Mutations in a minibinder against a Streptomyces ester cyclase

Target, an ester cyclase from Streptomyces: MAGPAPDIHRELHRFHVMGDIVAVELTIRASFTGPFKTPVGTIEPTGAKLTVPTADFCYVENGKIKEFNCYVGLSAMLAQLGVQPDFASAVTASAATS

Starting binder: SPFEDVALLFYDAEDNLVGEIILDPDDDPLSPDAADSRTRFDIPNVDYVVLVYRDDGGVRTVTAPLNR

This is the structural model for those sequences.
């Protein structure tokens, strides 16, 4: 479901095979044209272009695929949606638990 | 189609498909729950990989050997 960005797609930037390692660098591209739902409300669309980097690594060992790691640039996505870190809440919460 | 975006297809030395990893655009990467992942596999006899991707000209493939 691509509700906030129905035109979402991945663009390939790099594909590397170096012995037993397969690495793929991608950019997720989308336009923020639909509402983005959160547990505390909806962020209305801004029309902003979203460019979210991802990297994927596949590890082969002795001719066996053993591991696949996917890394998503979540902080870039959030910033492009207008979401800022909430350090004030973290400070308050950490003080309360001690 | 399973290849609307990007896929890695893994083949053995006899050209049998033995594994695939599909990077599906609908796995909701634009979500508060989007997160890095680490997945373990045990897929034997892999000899080469085919990258399948889409650009402005259509579906493209790139083949590369492994274990070289």
């Amino acid at each position: 479901m691509a509700g906030p960005a129905p035109d979402i797609h991945r663009e390939l930037h790099r594909f590397h095979v170096m012995g037993d390692i397969v690495a793929v660098e991608l950019t997720i591209r989308a336009s923020f044209t639909g509402p983005f739902k959160t547990p505390v409300g909806t962020i209305e669309p801004t029309g902003a272009k979203l460019t979210v980097p991802t990297a994927d690594f596949c590890y082969v060992e002795n001719g066996k695929i053993k591991e696949f790691n996917c890394y998503v640039g979540l902080s870039a996505m959030l910033a492009q949606l207008g979401v800022q870190p909430d350090f004030a809440s973290a400070v308050t919460a950490s003080a309360a638990t001690s | 189609s399973p290849f609307e975006d990007v896929a890695l297809l893994f083949y053995d030395a006899e050209d049998n498909l033995v594994g695939e990893i599909i990077l599906d655009p609908d796995d909701d990467p634009l979500s508060p729950d989007a997160a890095d992942s680490r997945t373990r596999f045990d897929i034997p006899n892999v000899d080469y990989v085919v990258l399948v991707y889409r650009d402005d000209g259509g579906v493209r493939t790139v083949t590369a050997p492994l274990n070289r």

All structures and outcomes here are computed rather than measured, so real binding may differ.

1. Binder Val62 sits on a strand, against target Phe15. What happens when Val62 is changed to Arg? The mutation is predicted to stabilize the complex, and this design becomes the template, the best so far and the basis for the next trial. Arg62 still meets Phe15. Its long side chain may cover the ring better, or set its charge against the ring's face, but the contacts alone do not explain the gain.

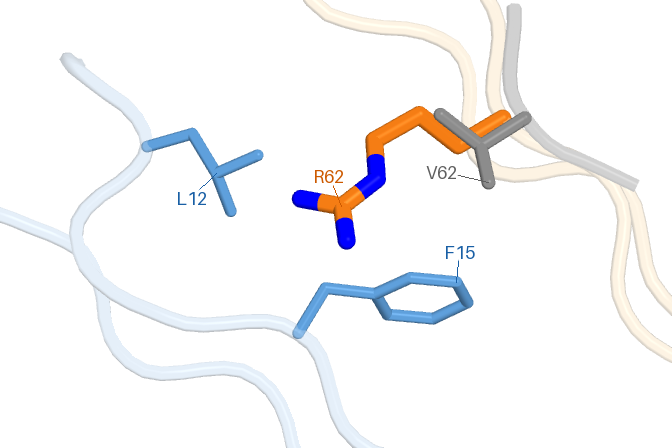
Val62 to Arg beside target Leu12 and Phe15, with the old side chain gray, the new one orange and the target's residues blue. Here and below, any dashes link polar atoms that lie close in one sampled model; a bond that most other predictions lack is treated as absent in the text.

2. Val46, in a binder loop, touches target Ile65 and forms a backbone hydrogen bond with target Gly63. How does Val46 to Phe fare? It is predicted to destabilize the complex severely, and the template stands. The binder can no longer be placed on the target with confidence. A ring may be too bulky where the two backbones run so close.

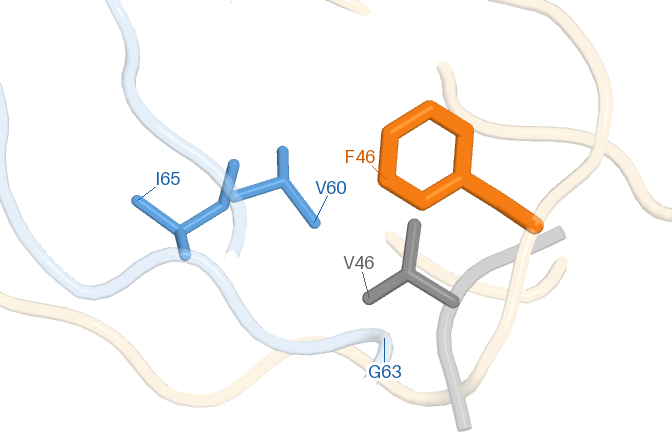
Val46 to Phe, with target Val60, Gly63 and Ile65.

3. The binder's loop residue Phe41 rests against target Ile65 and Phe68, and its backbone pairs with that of target Lys66. What does Phe41 to Tyr do? The mutation is expected to help and joins the template. Tyr41 keeps the same contacts, while binder Asp42 gains a salt bridge to target Lys64 and binder Pro32 reaches target Lys37 and Thr38. The hydroxyl has no evident partner, so the benefit may come from a small shift in fit.

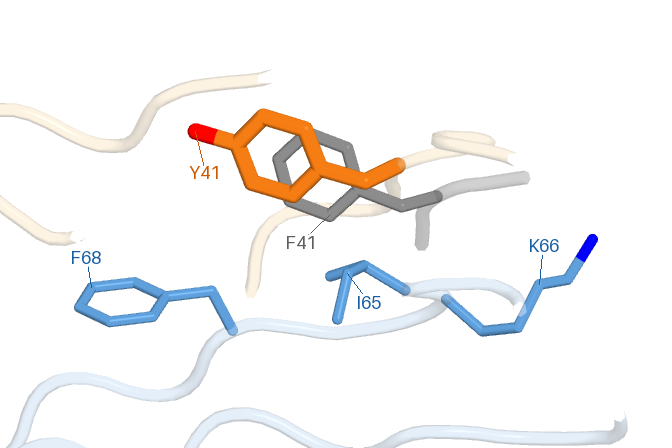
Phe41 to Tyr, with target Ile65, Lys66 and Phe68.

4. On a binder strand, Arg38 contacts target Asn69 and hydrogen-bonds to target Tyr71. What follows from Arg38 to Thr? The computed effect is about neutral, so Arg stays. Thr38 touches target Glu67 and hydrogen-bonds to Asn69, and binder Arg40 forms a salt bridge with Glu67. One set of polar contacts seems to substitute for another.

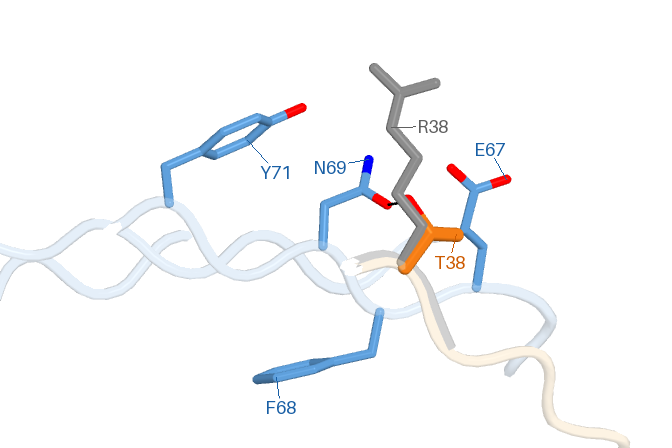
Arg38 to Thr, with target Glu67, Phe68, Asn69 and Tyr71.

5. Phe10, on the binder's first strand, lies against target Cys58 and Ile65. What is the effect of Phe10 to Tyr? It is computed to be strongly unfavorable and is discarded. Tyr10 touches the same residues, so the contact pattern says little about the loss. A likely cause is the hydroxyl, which would give up water among nonpolar neighbors without gaining a hydrogen bond in return.

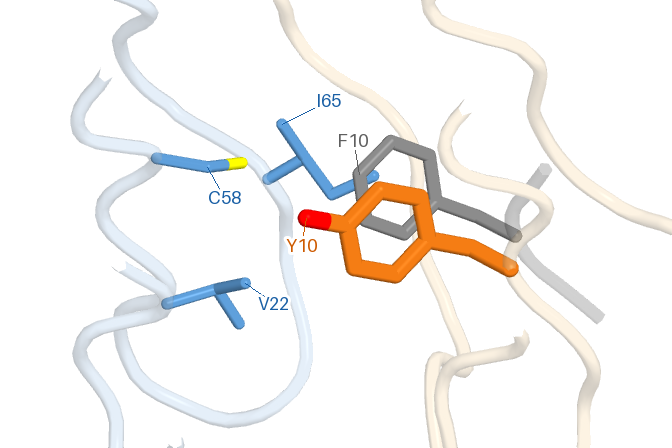
Phe10 to Tyr, with target Val22, Cys58 and Ile65.

6. Binder Asp36, a strand residue, touches target Tyr71 and hydrogen-bonds to the backbone of target Val72. How does the complex respond to Asp36 to Phe? The mutation is predicted to stabilize it and is carried forward. The ring lies against target Asn69 and Tyr71. The Asp hydrogen bond is gone, but binder Ala35 now pairs its backbone with Val72 and touches target Leu74. Broader packing and longer strand pairing probably outweigh what is lost.

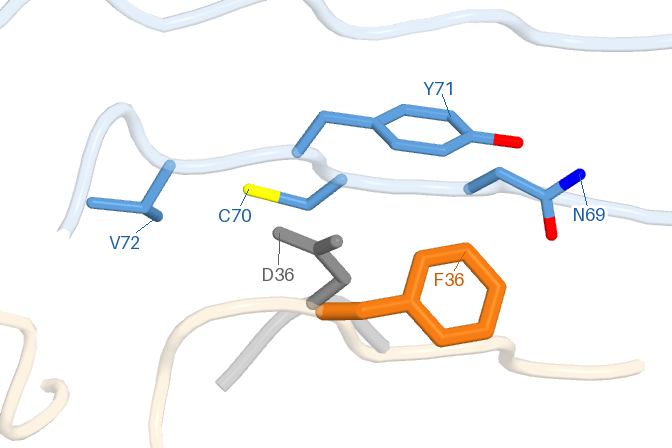
Asp36 to Phe, with target Asn69, Cys70, Tyr71 and Val72.

7. Asp27, in a binder loop, only grazes target Met1. What comes of Asp27 to Phe? This is computed to be favorable, and the template takes it up. Phe27 nestles against target Met1, Ile28 and Met77 and makes a backbone hydrogen bond with Met1, while binder Asp26 bonds to the backbone of target Met1 and Ala2. The ring appears to use a hydrophobic patch that a carboxylate could not.

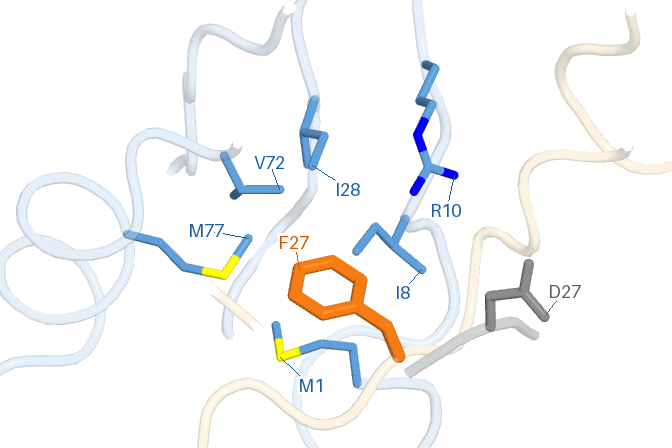
Asp27 to Phe, with target Met1, Ile8, Arg10, Ile28, Val72 and Met77.

8. Binder Phe36 now covers target Asn69 and Tyr71. What does Phe36 to Gln do? It is expected to hurt, and Phe remains. Gln36 touches only Tyr71, and binder Arg38 loses its salt bridge to target Glu67 and its hydrogen bond to Asn69. A flexible polar side chain probably covers this surface less well than a flat ring.

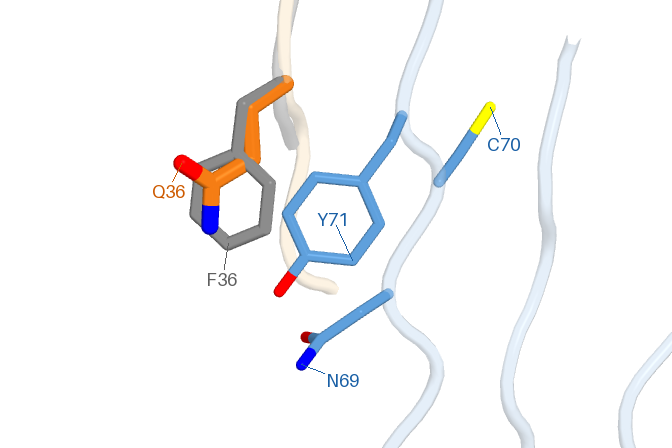
Phe36 to Gln, with target Asn69, Cys70 and Tyr71.

9. Leu66, in a loop near the binder's C-terminus, leans on target Val60. How does Leu66 to Gln turn out? A large destabilization of the complex is predicted, and the mutation is dropped. No reliable bound arrangement emerges, so new contacts cannot be read. Gln is close to Leu in size, which suggests that the trouble is a polar amide in a hydrophobic spot.

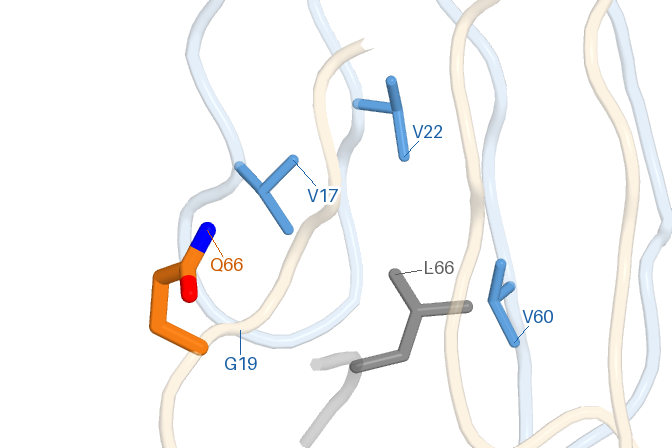
Leu66 to Gln, with the variant overlaid on the template's pose beside target Val17, Gly19, Val22 and Val60.

10. The template has gained Phe27 and Phe36 since trial 5, and binder Phe10 still meets target Cys58 and Ile65. What does Phe10 to Tyr do in this setting? It is predicted to destabilize the complex, though less sharply than before, and Phe is kept. Tyr10 holds the same contacts, and binder Ala64 newly touches target Phe15. Losses in both backgrounds support the idea that this site disfavors a hydroxyl.

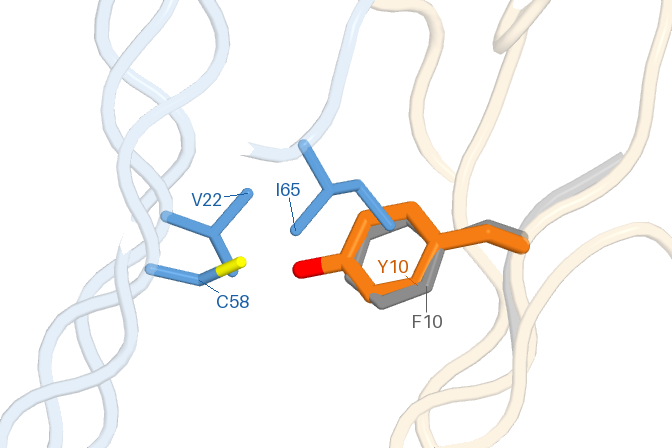
Phe10 to Tyr, with target Val22, Cys58 and Ile65.

11. Back at binder Phe36, over target Asn69 and Tyr71, what is the result of Phe36 to Tyr? It is expected neither to help nor to hurt appreciably, so the template is unchanged. Tyr36 keeps both contacts, although binder Arg38 loses its hydrogen bond to Asn69. The ring seems to be what counts, and these more polar surroundings may accommodate a hydroxyl better than those of binder position 10.

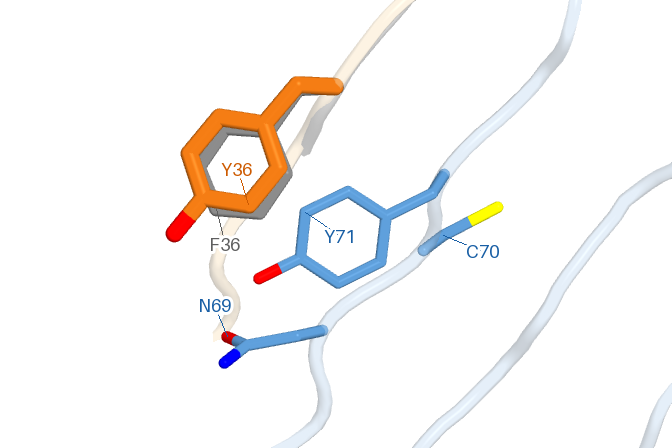
Phe36 to Tyr, with target Asn69, Cys70 and Tyr71.

12. With binder Phe36 again spanning target Asn69 and Tyr71, what about Phe36 to Ser? The mutation is computed to be unfavorable and is set aside. Ser36 reaches only Tyr71, and binder Asp5 loses its salt bridge to target Arg10. The bond from binder Arg38 to Asn69 also goes, but Tyr36 lost that at no clear cost, so the missing ring is the likelier cause.

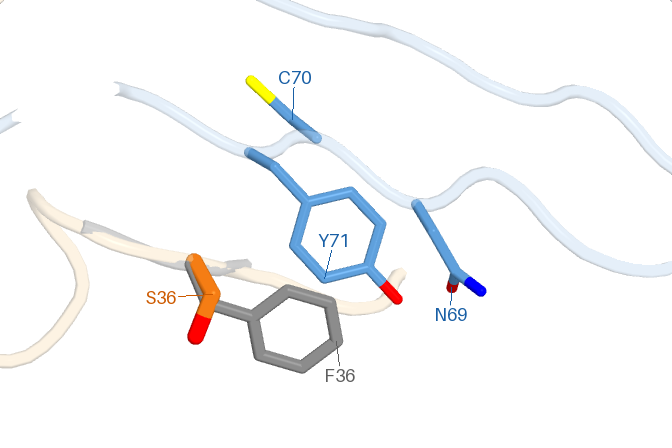
Phe36 to Ser, with target Asn69, Cys70 and Tyr71.

13. How does Phe36 to Glu compare, at the same binder position against target Asn69 and Tyr71? It is expected to hurt, and the template keeps Phe. Glu36 touches Tyr71 but not Asn69, and binder Asp5 loses contacts with target His9 and Arg10. Since uncharged Gln and Ser also fall short, the lack of an aromatic face explains the pattern better than charge does.

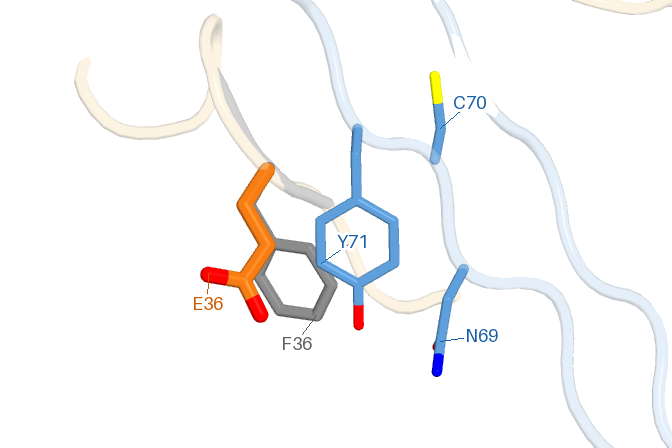
Phe36 to Glu, with target Asn69, Cys70 and Tyr71.

14. Binder Leu23, in a loop, contacts target Arg10 and Phe68. What happens with Leu23 to Val? Predicted stability is essentially unchanged, and Leu is retained. Val23 meets target Leu26 and Asp56 instead. Binder Asp24 gains a salt bridge to Arg10 and binder Phe27 reaches target Val72, while binder Asp5 loses contacts with target His9 and Arg10. These gains and losses may roughly cancel.

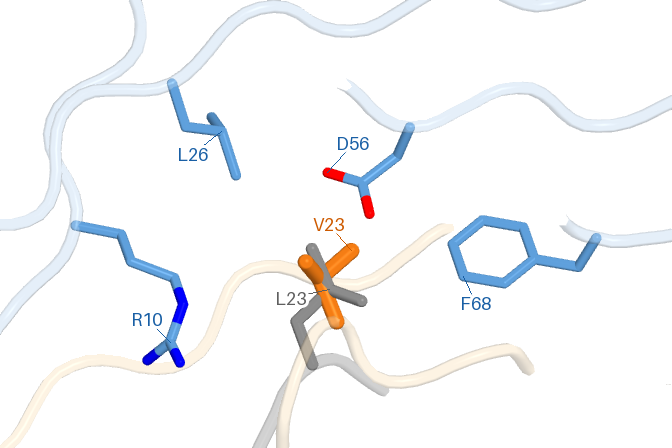
Leu23 to Val, with target Arg10, Leu26, Asp56 and Phe68.

15. Tyr53, on a binder strand, sits against target Leu12. What does Tyr53 to Phe bring? It is computed to make little difference and is not adopted. Phe53 still meets Leu12, and binder Ala64 picks up a contact with target Phe15. The ring presumably supplies the packing, with little contribution from the hydroxyl.

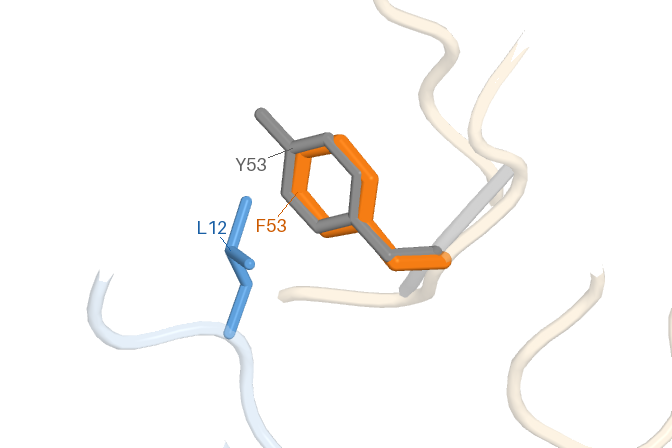
Tyr53 to Phe, with target Leu12.

16. The binder's loop residue Ala35 touches target Leu74 and shares a backbone hydrogen bond with target Val72. How does Ala35 to Leu fare? It is predicted to destabilize the complex, so Ala stays. Leu35 keeps both interactions and finds no new partner. The contacts leave the loss unexplained, though the larger side chain may crowd the loop.

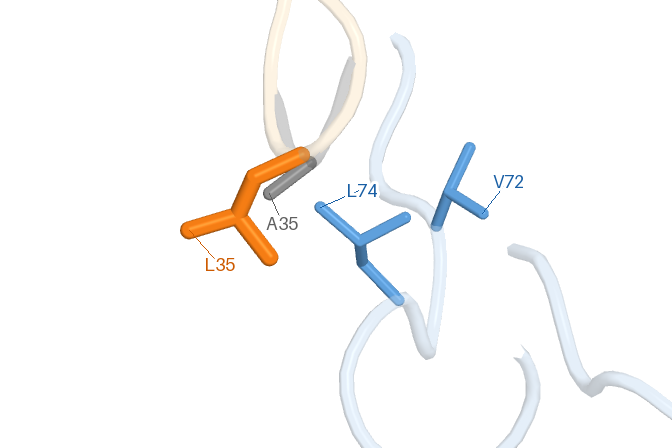
Ala35 to Leu, with target Val72 and Leu74.

The best design overall is the template from trial 7. It carries Val62 to Arg, Phe41 to Tyr, Asp36 to Phe and Asp27 to Phe, and it is predicted, with a confidently modelled interface, to form a far more stable complex than the starting binder.

Final binder: SPFEDVALLFYDAEDNLVGEIILDPDFDPLSPDAAFSRTRYDIPNVDYVVLVYRDDGGVRTRTAPLNR

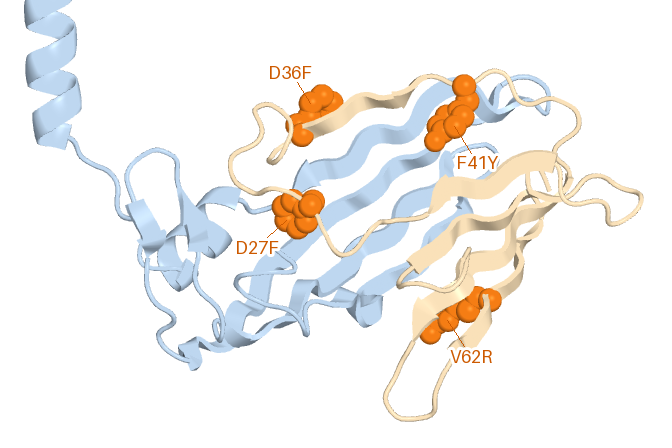
The whole final complex, with the target pale blue, the binder pale orange and the side chains that differ from the start shown as orange spheres.

For this target, the predictions favor a binder whose residues 35 to 46 pair backbone to backbone along the target's stretch from Gly63 to Val72, with hydrophobic side chains packed alongside. The favored binder residues are Phe10 against target Cys58 and Ile65, Val46 against Ile65, Leu66 against Val60, and Phe27 against Met1, Ile28 and Met77. Binder position 36 does best with an aromatic ring, Phe or Tyr, over target Asn69 and Tyr71. Tyr is preferred to Phe at binder position 41, by target Ile65 and Phe68, and Arg to Val at 62, by target Leu12 and Phe15.

There is more freedom at binder positions 23 (Leu or Val), 38 (Arg or Thr) and 53 (Tyr or Phe). The predictions argue against extra bulk at 46 and 35, a hydroxyl on the ring at 10, a polar amide at 66, and nonaromatic polar or acidic side chains at 36.